Engineer: The target is a bacterial radical SAM core domain-containing protein: MRCDYCYNKDIVFAKEGSHTFVDVLEFLKTRVGLLEAVVLSGGEATMHNLVEFSYAIKELGFKIKLDTNGTNFTQVKKLIELDLLDFVALDYKAPKEKFTQITHSNKYEEFSKTLDFLIESNTAFEARTTLHSDLLSTEDINSIIKDLKRRGYKNNYYIQSFLDTKINIANLKAPTSTFDKSILLDELNIIWR

The starting minibinder is: MIDYLKIKLFKEDGKYYLAIALELSDGGDISDIESLELIKTFIDEDGDEVITFRVYYSKNKNQ

Folding the sequences together gives this model.
């Protein structure tokens, strides 16, 4: 291939009309170099029954990474038990005390079950937090660090800085406060992205 | 209501991925997807190309 990405899909797909999901994935697989994985994401992918969809993806030879907020414990557990997930990125969005306020969800206990299950499983996973300093303080991040440590989490903890863009999907404004990294607990290996 | 499947091709840490995002109505069942129609492509805020498909379902499963 001449480039890392080949997006001549408009020409091919338009000539052929509608396509099956399998045909789309096979086409993309042949037009892009070595693909590492398919990432199931969007809003919250586990709102949909992913079992049969994941089997179709695996049949094509892809690895599957799931990005999830962890609030559907039953489905995450099922996908792992069926050996359909190669990696999980778990969005740890807020400490327990702010979970409902920040996520608009009352499902902290389901998230908690998912986190414990992932820690005890053989499935590779990472915990990550998107930081908007007007929403989460250093104390909030330290609470997450303490909770991860208490549960036995031993992997890297990823913090992704929220960036103000004029087209950000959430329409959140740039943070007006600064975040002091120097007072974070060093009980986990923190990687900033 | 129109259901969509979006595919984003992106690079992270020198590796390539396909991100699949599902925008299905409550009545949409991912296992019932029969075909996808290309609607548009665009470049998102990360500089990645996003391909949007309209989802069509099998009629037999809902009869």
């Amino acid at each position: 291939m001449r480039c890392d990405y080949c997006y001549n899909k408009d020409i091919v797909f338009a000539k052929e009309g509608s396509h099956t999901f399998v045909d789309v994935l096979e086409f993309l697989k042949t037009r892009v170099g070595l693909l590492e994985a398919v990432v199931l994401s969007g809003g919250e992918a586990t709102m949909h029954n992913l079992v049969e969809f994941s089997y179709a993806i695996k049949e094509l030879g892809f690895k599957i990474k799931l990005d999830t907020n962890g609030t559907n414990f039953t489905q995450v557990k099922k996908l792992i038990e069926l050996d359909l997930l190669d990696f999980v990125a778990l969005d740890y969005k807020a400490p327990k005390e702010k979970f409902t306020q920040i996520t608009h969800s009352n499902k902290y206990e389901e998230f908690s079950k998912t986190l414990d299950f992932l820690i005890e499983s053989n499935t590779a996973f990472e915990a990550r937090t998107t930081l908007h300093s007007d929403l989460l303080s250093t104390e909030d991040i330290n609470s997450i660090i303490k909770d991860l440590k208490r549960r036995g989490y031993k992997n890297n903890y990823y913090i992704q800085s929220f960036l103000d863009t004029k087209i950000n999907i959430a329409n959140l404004k740039a943070p007006t406060s600064t975040f002091d990294k120097s007072i974070l607990l060093d009980e986990l290996n923190i990687i900033w992205r | 209501m129109i259901d969509y499947l979006k595919i984003k091709l992106f690079k992270e840490d020198g590796k390539y991925y396909l991100a699949i995002a599902l925008e299905l109505s409550d009545g949409g069942d991912i296992s019932d997807i029969e075909s996808l129609e290309l609607i548009k492509t665009f470049i998102d805020e990360d500089g990645d190309e996003v391909i949007t498909f309209r989802v069509y379902y099998s009629k037999n499963k809902n009869q």

How does it sit?

Analyst: Every structure here, like every gain, loss or tie, is computed rather than measured. The binder's second strand pairs with the target's backbone from Glu36 to Ser41. Binder Leu18 rests against target Leu28, Leu35 and Phe62, and binder Ile20 against target Phe21, Val38 and Phe53.

Engineer: Binder loop residue Leu24 touches target His48, and third-strand Ser35 grazes target Ser18 and His19. Before I order L24N with S35T, does it hurt binding?

Analyst: Yes, predicted binding suffers. Thr35 meets target Ser18, but Asn24 has no steady partner and the binder shifts. Losing nonpolar cover on the histidine may contribute.

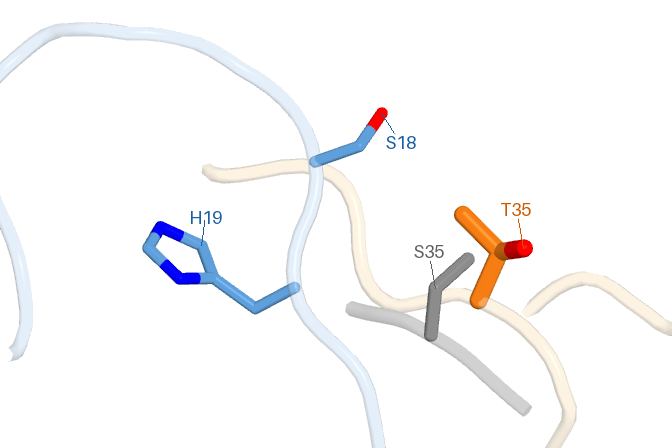
S35T beside target Ser18 and His19, with the old binder overlaid on the new pose, old side chain gray, new orange and target residues blue. Each close-up shows one of several predicted models, with close polar atoms joined by dashes; the text goes by what most predictions agree on, which may be fewer bonds.

Engineer: Besides Leu18's hydrophobic contacts, binder Ala21 skims target Ser41 and Gly42, and loop residue Ile30 meets target Phe53. Might the L18R, A21N, I30V mutant bind more poorly?

Analyst: Yes, far poorer binding is expected. No reliable placement emerges, plausibly because arginine brings charge into a greasy patch.

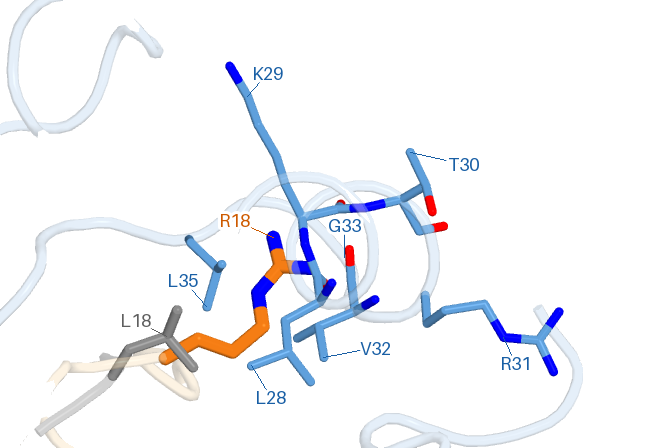
L18R overlaid on the earlier pose, near target Leu28, Arg31 and Leu35.

Engineer: Second-strand Lys15 touches target Glu36, and Tyr17 covers target Glu36, Ala37 and Val39. Do K15M and Y17R, with L24A in the loop, reduce binding?

Analyst: Yes, sharply, in the prediction. The binder's position becomes uncertain, perhaps because both the ring and the leucine are gone.

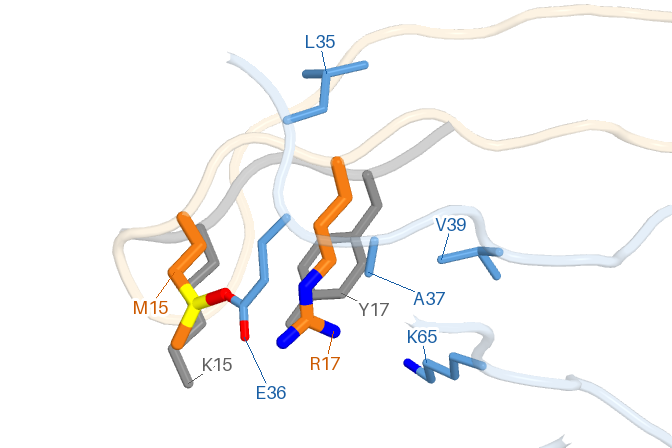
Y17R and K15M near target Glu36, Ala37, Val39 and Lys65.

Engineer: Is the binder improved by A21G, beside target Ser41 and Gly42, plus L24F, at target His48?

Analyst: It appears so computationally, and this becomes the incumbent. Gly21 still makes little contact, Phe24 lies against the histidine, and binder Ile7 and Leu18 gain target Phe27. A ring may suit the histidine, though neither change is isolated.

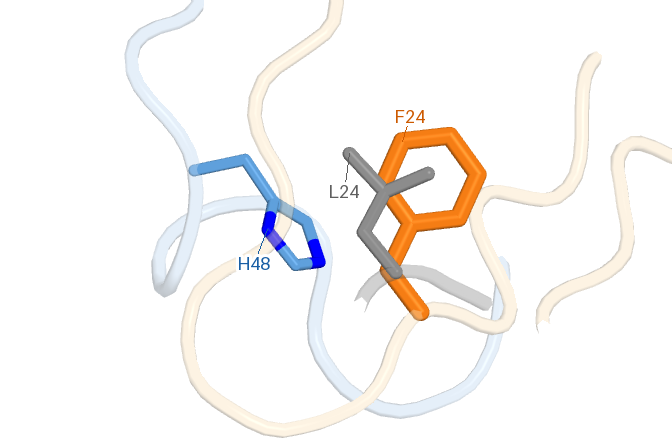
L24F beside target His48.

Engineer: Binder Tyr16 and Leu36 make backbone hydrogen bonds to target Glu36 and His19 respectively, while Ala19 brushes target Val39. Before I order Y16L, A19W and L36S, do they hurt?

Analyst: Yes, modelled binding suffers. Leu16 reaches target Leu35, Trp19 hydrogen-bonds to target Ser41 and Ser36 to target Thr20. However, the pose shifts and the bond to target His19 disappears, possibly outweighing those gains.

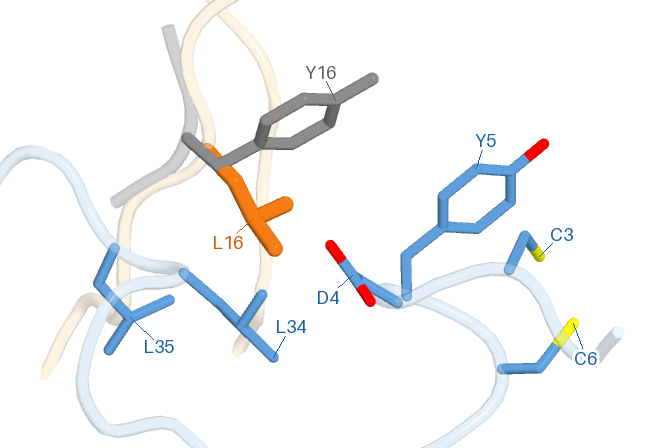
Y16L near target Tyr5, Leu34 and Leu35.

Engineer: Binder Ile20 now touches target Leu28, Val38 and Phe53. Might I20L, with Y16H and A19E along the same strand, bind more poorly?

Analyst: No, similar binding is expected, so the incumbent stays. Glu19 hydrogen-bonds to target Ser41, and Leu20 trades target Leu28 for Leu40. Preserved backbone pairing may explain the tolerance.

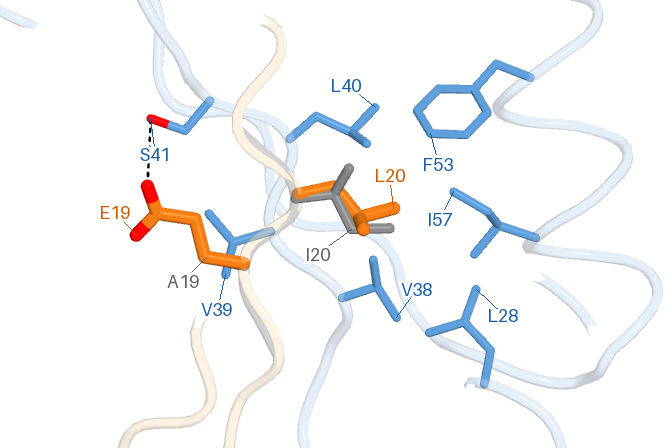
I20L and A19E among target Val38, Leu40, Ser41 and Phe53.

Engineer: Binder Phe24 meets target His48, third-strand Leu38 grazes target Phe13, Lys15 and His19, and fourth-strand Phe53 covers target Phe13 and His19. Do F24Q, L38P and F53S reduce binding?

Analyst: Yes, a large drop is predicted. Gln24 keeps its partner and Pro38 gains contacts, but binder Ser53 holds nothing steadily. Removing rings could be costly, as could putting proline, which lacks a backbone NH, in a strand.

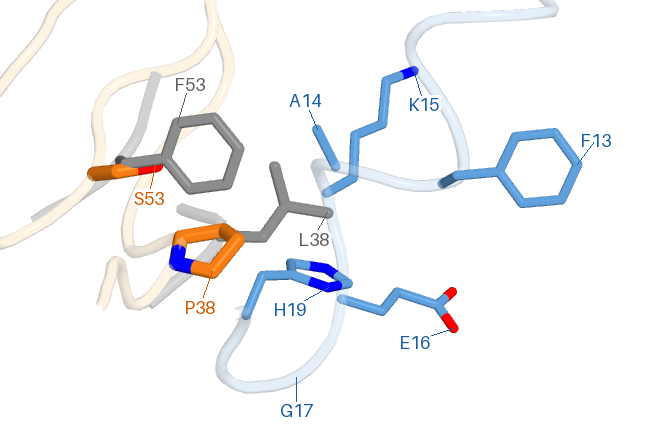
L38P and F53S near target Phe13, Lys15 and His19.

Engineer: First-strand Ile7 leans on target Phe27. Is the binder improved by I7L with A19E?

Analyst: It appears not; predicted binding is about level. Leu7 adds target Phe13 and Glu19 bonds to target Ser41, perhaps offset by binder Leu18 and Ile20 losing some packing.

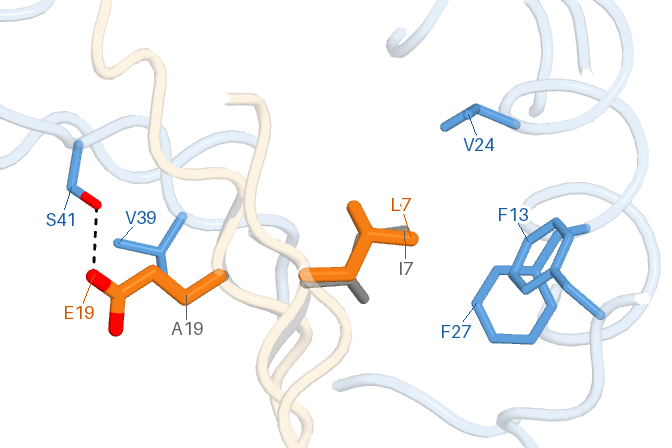
I7L and A19E with target Phe13, Phe27, Val39 and Ser41.

Engineer: Binder Tyr17 lies across the target strand, while loop residue Asp29 has no steady partner. Any benefit from Y17W with D29N?

Analyst: None; they are a serious predicted liability. Trp17 keeps the same partners, Asn29 grazes target Asn49, and binder Phe10 loses target Val39. The contacts don't readily explain so large a drop.

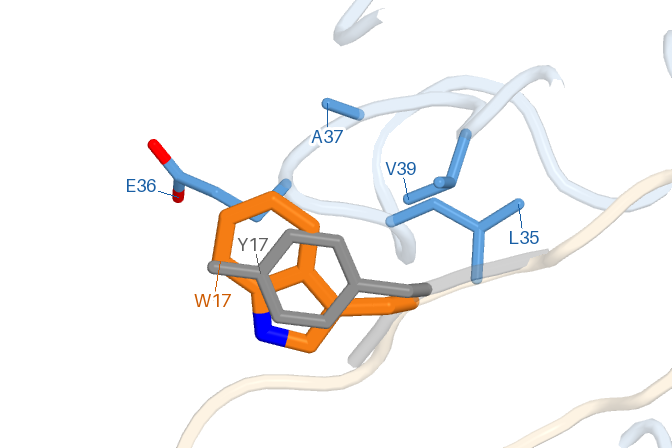
Y17W against target Glu36, Ala37 and Val39.

Engineer: First-strand Leu9 touches target Phe27, and Leu18 touches target Phe27, Leu28 and Leu35. Before I order L9M with L18F, does it hurt?

Analyst: Yes, predicted binding suffers badly. Met9 turns to target Tyr5, and binder positions 7, 9 and 18 all leave target Phe27. The ring may fit this patch less well than leucine.

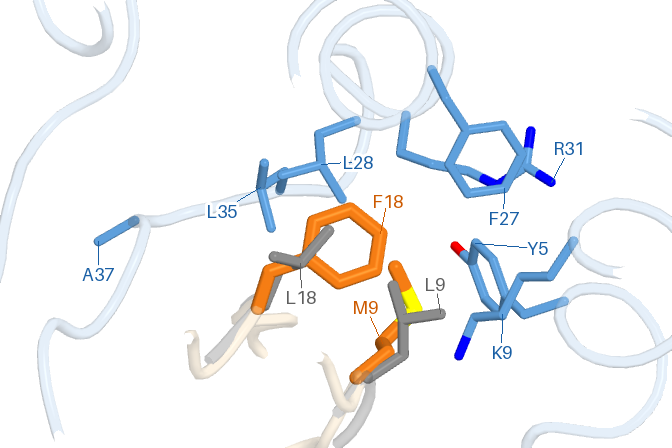
L18F and L9M among target Tyr5, Phe27, Leu28 and Leu35.

Engineer: Binder Gly28's loop backbone bonds to target His48. Might G28L bind more poorly alongside Y17F, over the target strand, and L38V, at a glancing contact?

Analyst: Yes, much poorer binding is expected. Phe17 loses target Val39, and binder Leu28 loses the hydrogen bond. Either could matter.

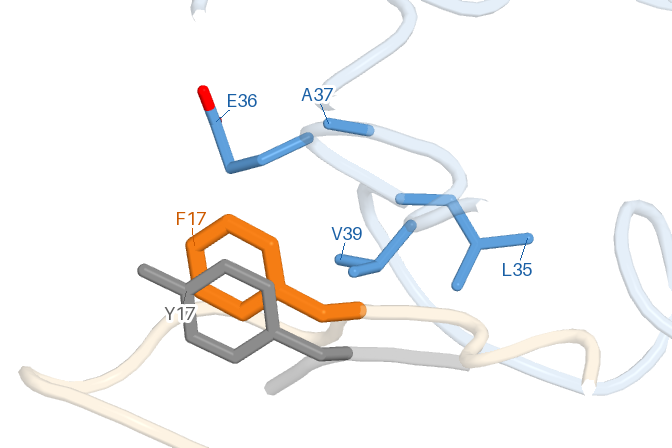
Y17F near target Glu36, Ala37 and Val39.

Engineer: Binder Tyr17 and Gly21 flank the strand pairing, and Leu36 holds target His19 and Thr20. Do Y17G, G21Q and L36S reduce binding?

Analyst: Yes, severely, by prediction. No dependable pose remains, plausibly because two packing side chains are stripped away.

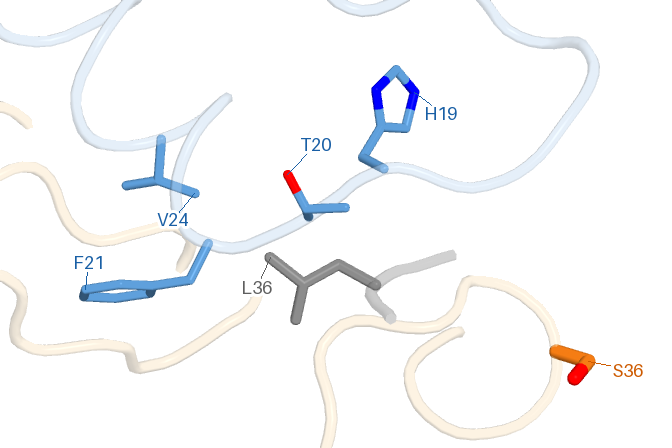
L36S overlaid on the earlier pose, near target His19, Thr20 and Phe21.

Engineer: Binder Tyr16 and Gly28 contribute backbone bonds, and loop residue Asp26 lacks steady contact. Is the binder improved by Y16D, D26E and G28N?

Analyst: It appears so in the predictions, making this the incumbent. Both bonds survive, Glu26 reaches target Met47, and binder Asp29 engages target His48 and Asn49. A better-seated loop may be responsible.

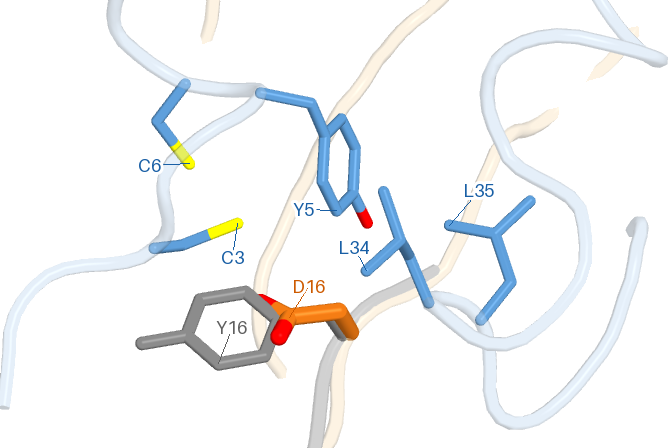
Y16D near target Tyr5, Leu34 and Leu35.

Engineer: In the binder's loops, Asp13 forms a salt bridge with target Arg193, and Glu45 brushes target Thr165. Any benefit from D13E with E45Y?

Analyst: None; the pair is a major computed liability. Tyr45 meets target Lys166, but Glu13 loses the bridge, suggesting that length matters as well as charge.

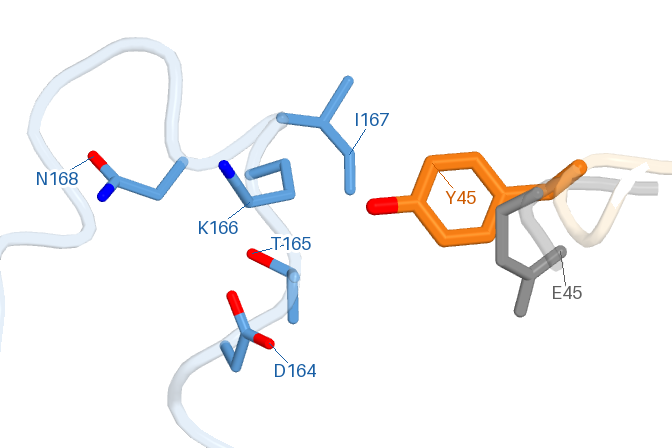
E45Y beside target Thr165 and Lys166.

Engineer: Binder Ala19 grazes target Val39, second-strand Glu23 rests on target Gly42, and loop residue Ile33 skims target Phe21. Before I order A19E, E23Y and I33V, do they hurt?

Analyst: No, they are predicted to help, and are kept. Glu19 bonds to target Ser41, Tyr23 spans target Gly42 and Gly43, and Val33 settles against target Phe21. Glycines expose backbone that a flat ring can cover. Both earlier A19E mutants tied, so the other changes may matter more.

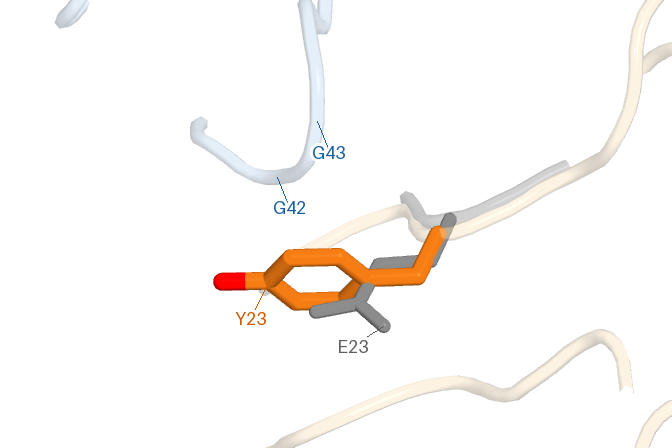
E23Y beside target Gly42 and Gly43.

Engineer: Which design is best overall?

Analyst: This incumbent, predicted to bind far better than the start, carries Y16D, A19E, A21G, E23Y, L24F, D26E, G28N and I33V: MIDYLKIKLFKEDGKDYLEIGLYFSEGNDISDVESLELIKTFIDEDGDEVITFRVYYSKNKNQ

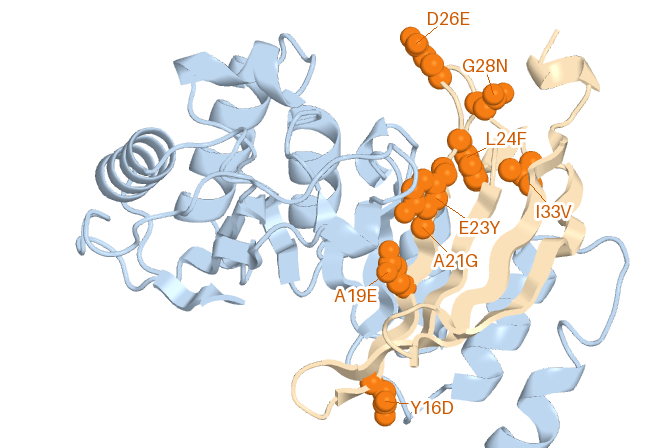
The final complex, target pale blue and binder pale orange, with changed side chains as orange spheres.

Engineer: What does this target want from a binder?

Analyst: The predictions favor a strand paired with target Glu36 through Gly43, carrying tyrosine at 17, leucine at 18 and a branched aliphatic residue at 20. Position 16 seems to work mainly through its backbone. They also favor binder rings at 23 and 24, a loop hydrogen-bonded to target His48 and Asn49, and hydrophobic binder Leu36 and Phe53 around target His19.

They discourage replacing binder Tyr17 or Asp13, putting charge or a ring at 18, serine at 36 or 53, and proline at 38. Every mutant combines changes, so each single-position preference remains an inference.